The target was a DUF1569 domain-containing protein from Salibacter.

Target sequence: MTVDIHNKRKKAIDQLRSLSESAKPVFGIMTPQHMIEHLGETIIMSNGKVELPLMVEESNARATKEKIIDGEAPIPKGVVQPGSDRKLKELRFKSLKEAIDKLEKGLEAFDDYFINNPNSKPMHPIMGNLNHSEWIVFHNKHFKHHFEQFELLK

Starting minibinder sequence: MVYRFRFRDGGLRIRFYFDDDDGEFSFEIYDDDDRRLFKLVMDLDKPLSASSFLERIDEDVPNEKPPGGLDKELVLKLFKKVFDRFFFFQ

The two are predicted to dock like this:
């Protein structure tokens, strides 16, 4: 089962809208709204609104990209980024619905950005510069990872 | 829509507001008594980054630090902490 945020976006968003606010993750500590806000923040890395630094050694970023973007490796479960304090962030939106609405707008901005900037390679802080198709691969795997977290794959 | 993010660093309270739809960013620093020590509003005609933020504060924050005030170095440091926390969770 796959997630396709580029060609089957409405299906992916509808599945997220089916979540109860009280749904429990099968791994990690996120609530549904924390997960959706996290997905939205990650979309912003790729839609021209921010410019991030590389946060890991360049050789490590290249190796990670080769495994996950160029290869078939999934995003690892339960990995904590260096420098994170492993605590839930304060929620940014007043409701799950509002968070999902913002995520959907972020995906629209991602599409618009690459229509206007087809050769752009926005920085992924862990994997380095990714082009449009590579970002789509990343986002599909990232959504799949969190869909698995909440048992949304059917 | 506006991303709102709040962060505490010692006795300072930081509010980060990012309207990616309208291309506007607001960064505010408060003390424990909710007095505003710093506010910057930027129109984003290029991507938000540490360097675009630094360019903007070079004109708006004096190099001298008044008693109880904030200098550019502290403001930039607080921006980087908030920016890192907003974007670097997996």
């Amino acid at each position: 089962m796959t997630v396709d945020i580029h060609n089957k976006r409405k299906k992916a968003i509808d599945q997220l809208r089916s979540l109860s606010e009280s749904a429990k993750p099968v791994f990690g500590i996120m609530t549904p709204q924390h997960m959706i806000e996290h997905l939205g923040e990650t979309i912003i890395m790729s839609n021209g609104k921010v410019e991030l630094p590389l946060m890991v050694e360049e050789s490590n970023a290249r190796a990670t990209k080769e495994k996950i973007i160029d290869g078939e490796a999934p995003i690892p479960k339960g990995v904590v980024q260096p420098g994170s304090d492993r605590k839930l962030k304060e929620l940014r939106f007043k409701s799950l619905k509002e968070a999902i609405d913002k995520l959907e707008k972020g995906l629209e901005a991602f599409d618009d950005y690459f229509i206007n900037n087809p050769n752009s390679k926005p920085m992924h802080p862990i994997m380095g510069n990714l082009n449009h198709s590579e970002w789509i691969v990343f986002h599909n795997k990232h959504f799949k990872h969190h869909f698995e977290q909440f048992e949304l794959l059917k | 829509m506006v991303y709102r993010f709040r962060f505490r660093d010692g006795g300072l309270r930081i509010r980060f507001y990012f309207d990616d739809d309208d291309g506007e960013f607001s960064f505010e620093i408060y003390d424990d008594d909710d007095r505003r020590l710093f506010k910057l509003v930027m129109d984003l005609d290029k991507p938000l980054s540490a360097s675009s933020f630094l360019e903007r504060i070079d004109e708006d924050v004096p190099n001298e630090k008044p008693p109880g005030g904030l200098d550019k170095e502290l403001v930039l440091k607080l921006f980087k902490k908030v920016f890192d926390r907003f974007f670097f969770f997996q």

All structures and binding outcomes described here were computed predictions, not measurements.

Trial 1 made V2G in the binder's N-terminal loop, where Val2 had no lasting contact with the target. When it was introduced into the starting design, predicted binding improved, and V2G was kept. Gly2 only grazed target Phe93, but binder Met1 gained a backbone hydrogen bond to target Lys102, and binder Asp20 settled against target Ile44. Glycine's flexibility may have let the terminus seat better.

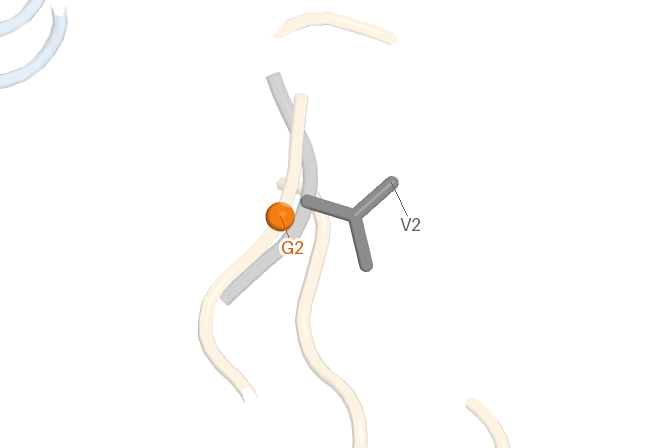
V2G, with the old side chain in gray and the new residue in orange; target residues, blue in the close-ups, are too distant to appear here. Dashes in these pictures mark polar contacts in a single prediction; the discussion ignores those that don't recur across predictions.

Trial 2 made S49D at a loop serine that rested against target Glu51. Modelled with the target, the variant seemed a far weaker binder than the best design so far and was dropped. It had no reliable pose, possibly because the new carboxylate repelled Glu51.

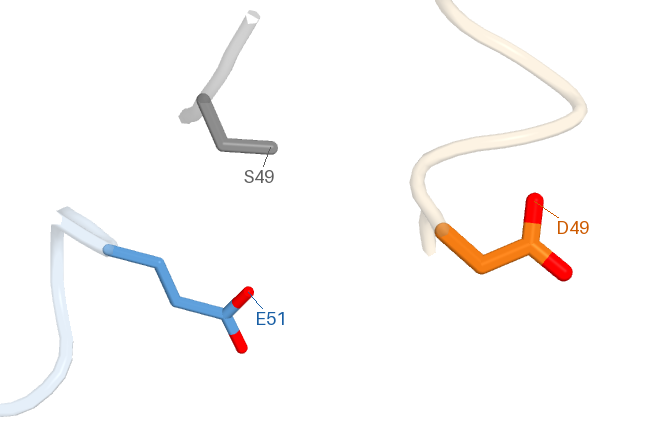
S49D laid onto the earlier pose, with target Glu51.

Trial 3 made L48V in the same loop, where the Leu48 backbone hydrogen-bonded to the backbone of target Lys49 and Glu51. Predicted binding trailed far behind that of the best design so far, so leucine stayed. The binder could not be placed with confidence. Branching close to the backbone may have disfavored the shape needed for those bonds.

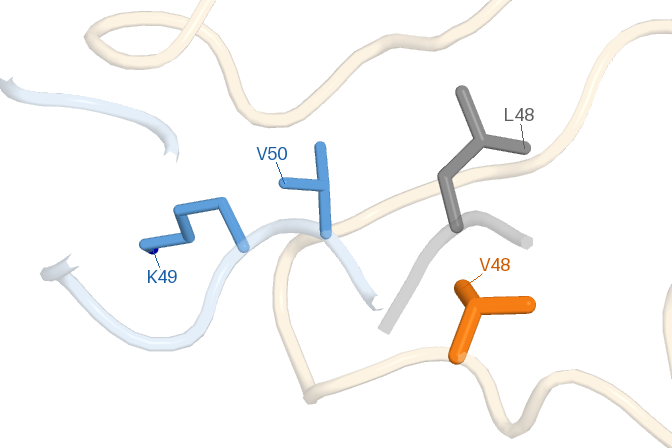
L48V laid onto the earlier pose, with target Lys49 and Val50.

Trial 4 made G2N, replacing the loop glycine that grazed target Phe93. With this mutation, affinity was expected to decrease, and glycine was retained. No dependable pose emerged, consistent with this position favoring a flexible residue without a side chain.

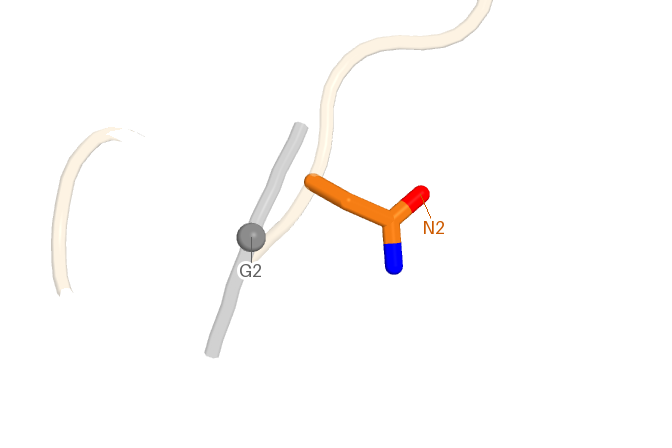
G2N, with no target residue near enough to draw.

Trial 5 made R4Y in the first strand, where Arg4 brushed target Arg92. Introducing it into the best design so far greatly weakened predicted binding, and it was discarded. The binder's placement became uncertain, which arginine's slight contact did not explain.

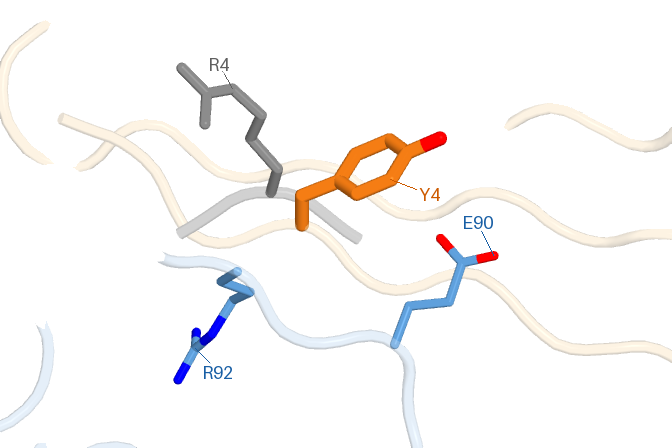
R4Y, with target Glu90 and Arg92.

Trial 6 combined M1S and D84Q. Binder Met1 lay against target Phe93 and Glu98 and made a backbone hydrogen bond to Lys102, while Asp84, in the binder's second helix, had no stable contact. The modelled variant seemed a stronger binder, and both mutations were carried forward. Ser1 kept the hydrogen bond but gave up the packing, Gln84 met target Met55, and binder Asp19 gained a salt bridge to target Lys102. The longer, uncharged glutamine may have suited methionine better, but neither mutation was tested alone.

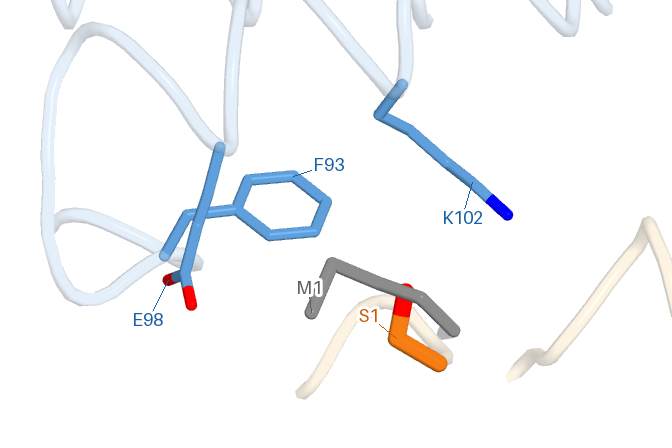
M1S, with target Phe93, Glu98 and Lys102.

Trial 7 made R85I in the second helix. Binder Arg85 leaned on target Asp85, formed a salt bridge with it, and made a backbone hydrogen bond to target Lys89. Predicted binding fell far short of that of the best design so far, so arginine stayed. There was no trustworthy pose, perhaps because a short, nonpolar side chain could not replace the charge pair.

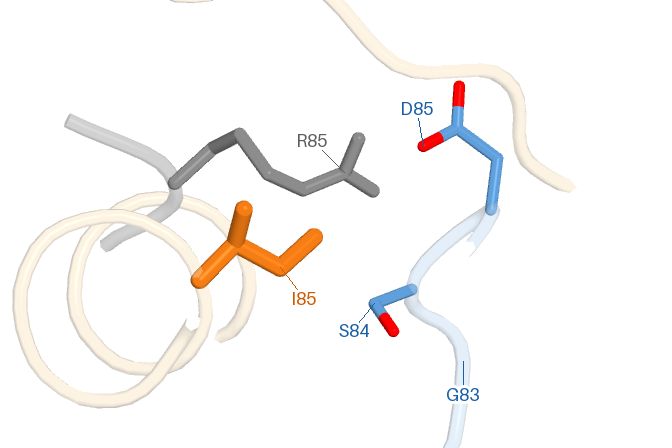
R85I, with target Gly83, Ser84 and Asp85.

Trial 8 made Q90Y at the binder's C-terminus, where Gln90 skimmed target Ile29, Met30 and Ser84. With tyrosine there, affinity was expected to stay about the same, and the mutation was not kept. Tyr90 made only glancing contact with target Gln81 and Ser84, suggesting that the ring found little to grip.

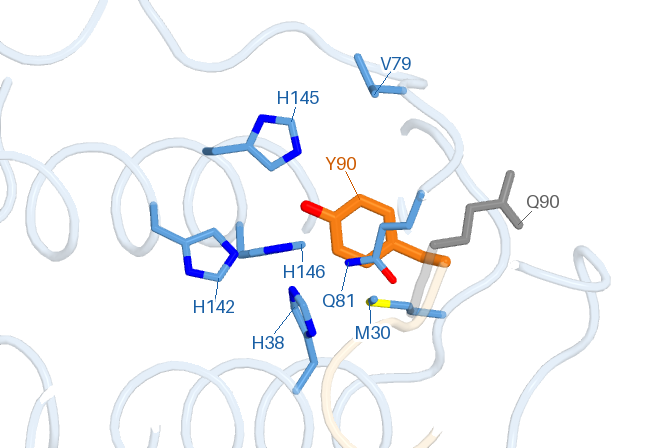
Q90Y, with target Met30, His38, Val79, Gln81, His142, His145 and His146.

Trial 9 made L48N at the loop leucine whose backbone paired with target Lys49 and Glu51. When it was added to the best design so far, predicted binding weakened, and it was dropped. The pose shifted, leaving Asn48 without a stable contact. Binder Ser1 moved its hydrogen bond from target Lys102 to Arg92, and binder Tyr3 came away from target Phe93 and Lys102. Binder Arg4 and Asp19 gained salt bridges to target Glu90 and Arg92, respectively, which apparently did not compensate. Leucine's side chain may have helped hold the loop in its pairing shape.

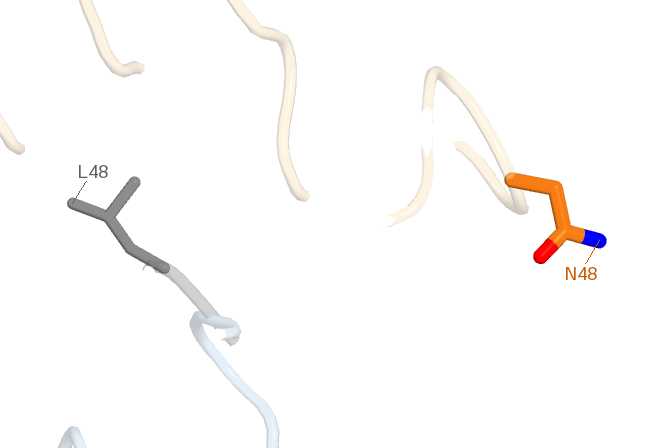
L48N, with the old binder laid onto the new pose and no target residue near enough to draw.

Trial 10 combined D20Q and F87Y. Asp20, in a binder loop, touched target Ile44 and Lys49, with a backbone hydrogen bond to Lys49 and a salt bridge to Lys102. Phe87, in the second helix, sat against target Glu41, Ile44, Met45, Val50 and Leu52. In the modelled complex, the variant appeared a much weaker binder, and neither mutation was kept. Its pose was unresolved. Losing the charge, pushing a hydroxyl into a largely nonpolar patch, or both could have been responsible.

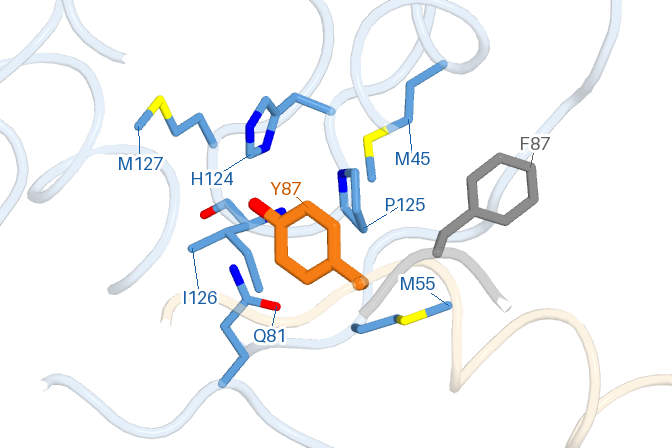
F87Y laid onto the earlier pose, with target Met45, Met55, Gln81, His124, Pro125, Ile126 and Met127.

Trial 11 combined R6E and G69N. Arg6, in the first strand, formed a salt bridge with target Glu90, while Gly69, in a binder loop, had no lasting contact. Predicted binding resembled that of the best design so far, which stayed unchanged. Neither new residue engaged the target steadily, suggesting that the bridge to Glu90 contributed little, unless the two mutations offset each other.

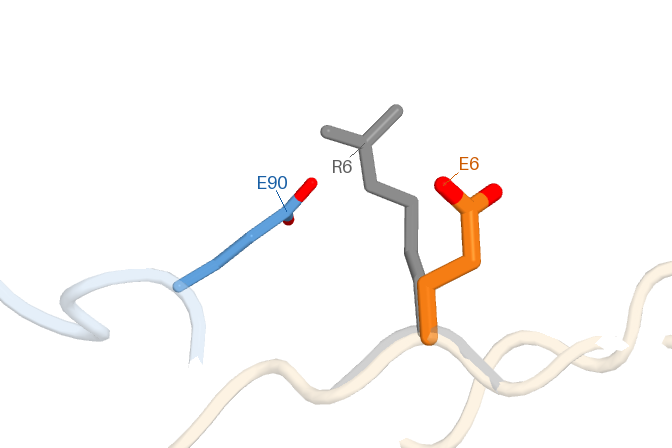
R6E, with target Glu90.

Trial 12 combined Y3R and L48F. Tyr3, in the first strand, lay against target Glu41, Ile44, Arg92, Phe93 and Lys102, and binder Leu48 paired its backbone with target Lys49 and Glu51. With both mutations, affinity was expected to drop sharply, and the pair was discarded. No reliable pose was found, and this trial alone could not assign the loss to either mutation.

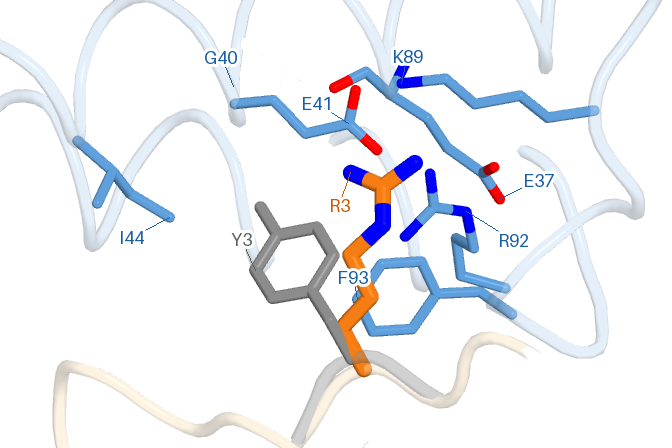
Y3R in the double variant, laid onto the earlier pose, with target Glu37, Gly40, Glu41, Ile44, Lys89, Arg92 and Phe93.

Trial 13 made Y3R alone, replacing the same tyrosine against target Glu41, Ile44, Arg92, Phe93 and Lys102. When it was introduced into the best design so far, predicted binding improved, and Y3R was kept. Arg3 formed a salt bridge with target Glu41 and lay along Glu41, Lys89 and Arg92, despite the nearby like charge of Lys89. Binder Asp19 and Asp20 gained salt bridges to target Arg92, and binder Ser1 switched its hydrogen bond from target Lys102 to Arg92. Binder Phe5 and Phe18 lost their contacts with target Arg92 and Lys49, respectively. The new charge pairs probably outweighed these losses, and the result pointed to L48F as the damaging mutation in trial 12.

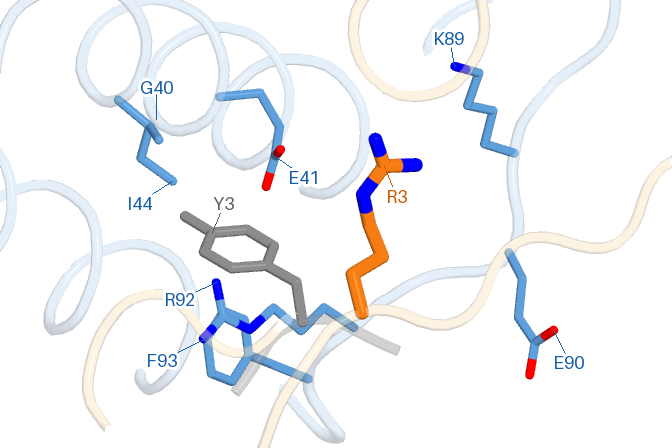
Y3R, with target Gly40, Glu41, Ile44, Lys89, Glu90, Arg92 and Phe93.

Trial 14 made L48R, again at the loop residue that hydrogen-bonded to the backbone of target Lys49 and Glu51. Modelled with the target, the variant seemed a far weaker binder and was set aside. It had no dependable placement. Repulsion from Lys49 may have contributed, but the losses with uncharged replacements suggested a broader need for leucine's shape and nonpolar character.

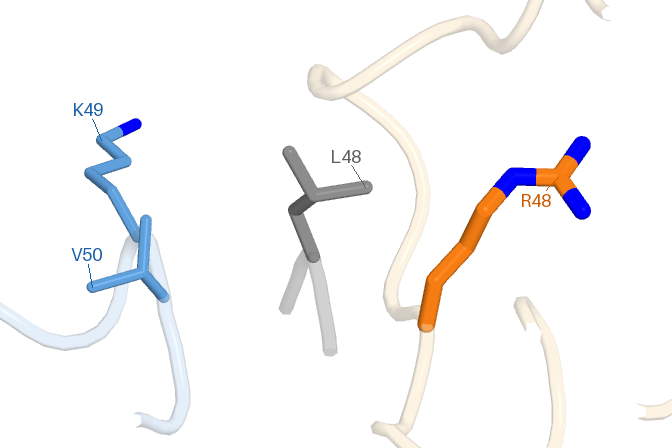
L48R laid onto the earlier pose, with target Lys49 and Val50.

Trial 15 made P47K at the neighboring loop proline, which rested on target Val50 and Glu51. Predicted binding lagged far behind that of the best design so far, so proline stayed. The pose was uncertain. A flexible, charged lysine may have removed both a compact contact with Val50 and the rigidity that positioned binder Leu48.

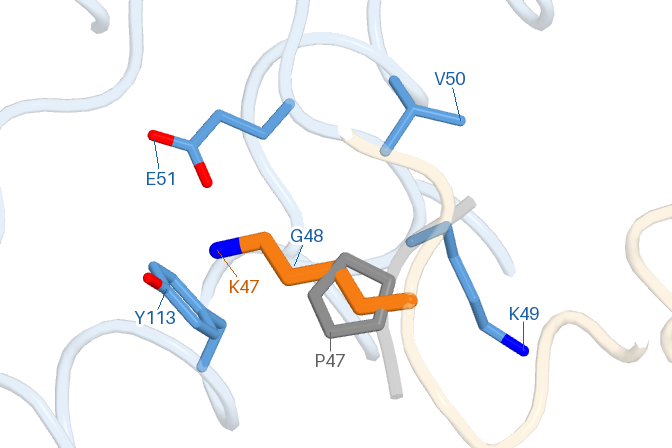
P47K, with target Gly48, Lys49, Val50, Glu51 and Tyr113.

Trial 16 made Q90F at the terminal glutamine, which now lightly touched target Ile29, Met30, Ser84, Arg86 and Lys87. With phenylalanine there, affinity was expected to remain essentially unchanged, and glutamine was retained. Phe90 only brushed target Met30, Val79 and Gln81, while binder Phe89 gained a backbone hydrogen bond to target His38. As with tyrosine, the ring seemed too loosely engaged to matter.

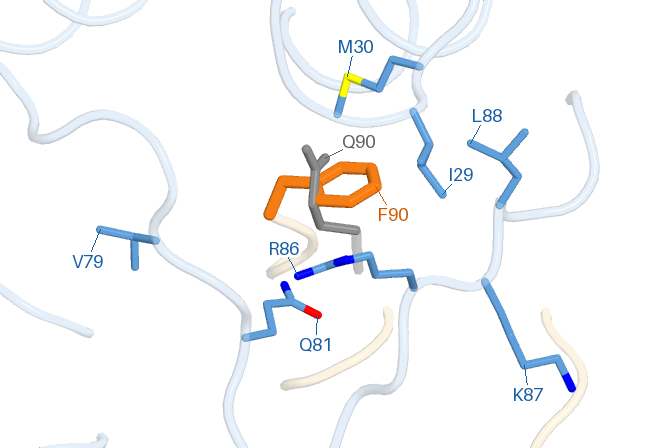
Q90F, with target Ile29, Met30, Val79, Gln81, Arg86, Lys87 and Leu88.

The best design overall came from trial 13. It carried M1S, V2G, Y3R and D84Q and was predicted to bind far better than the starting design, with a confidently modelled interface.

Final sequence: SGRRFRFRDGGLRIRFYFDDDDGEFSFEIYDDDDRRLFKLVMDLDKPLSASSFLERIDEDVPNEKPPGGLDKELVLKLFKKVFQRFFFFQ

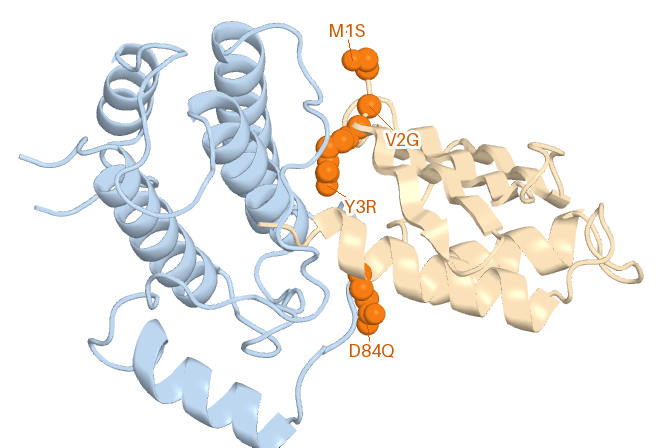
The final complex, with the target in pale blue, the binder in pale orange, and side chains that differ from the start as orange spheres.

Against this target, the predictions favored a binder loop of Pro47, Leu48 and Ser49 lying along target Lys49 to Glu51 and paired with it backbone to backbone. They also favored an aromatic cluster of binder Phe83, Phe87 and Phe88 over target Ile44, Met45, Val50, Leu52 and Met55, although none of these rings was mutated alone. Around the charged surface, they favored arginine at binder position 3 facing target Glu41, aspartates at 19 to 21 facing target Arg92, Lys102 and Lys105, and arginine at binder position 85. Glycine suited binder position 2, while Ser1 and Gln84 were supported only as a pair.

The binder changes to avoid, by these predictions, were replacing Leu48, putting lysine at 47 or aspartate at 49, and making G2N, R4Y, R85I or the D20Q and F87Y pair. Aromatic residues at position 90, and R6E together with G69N, offered no predicted gain.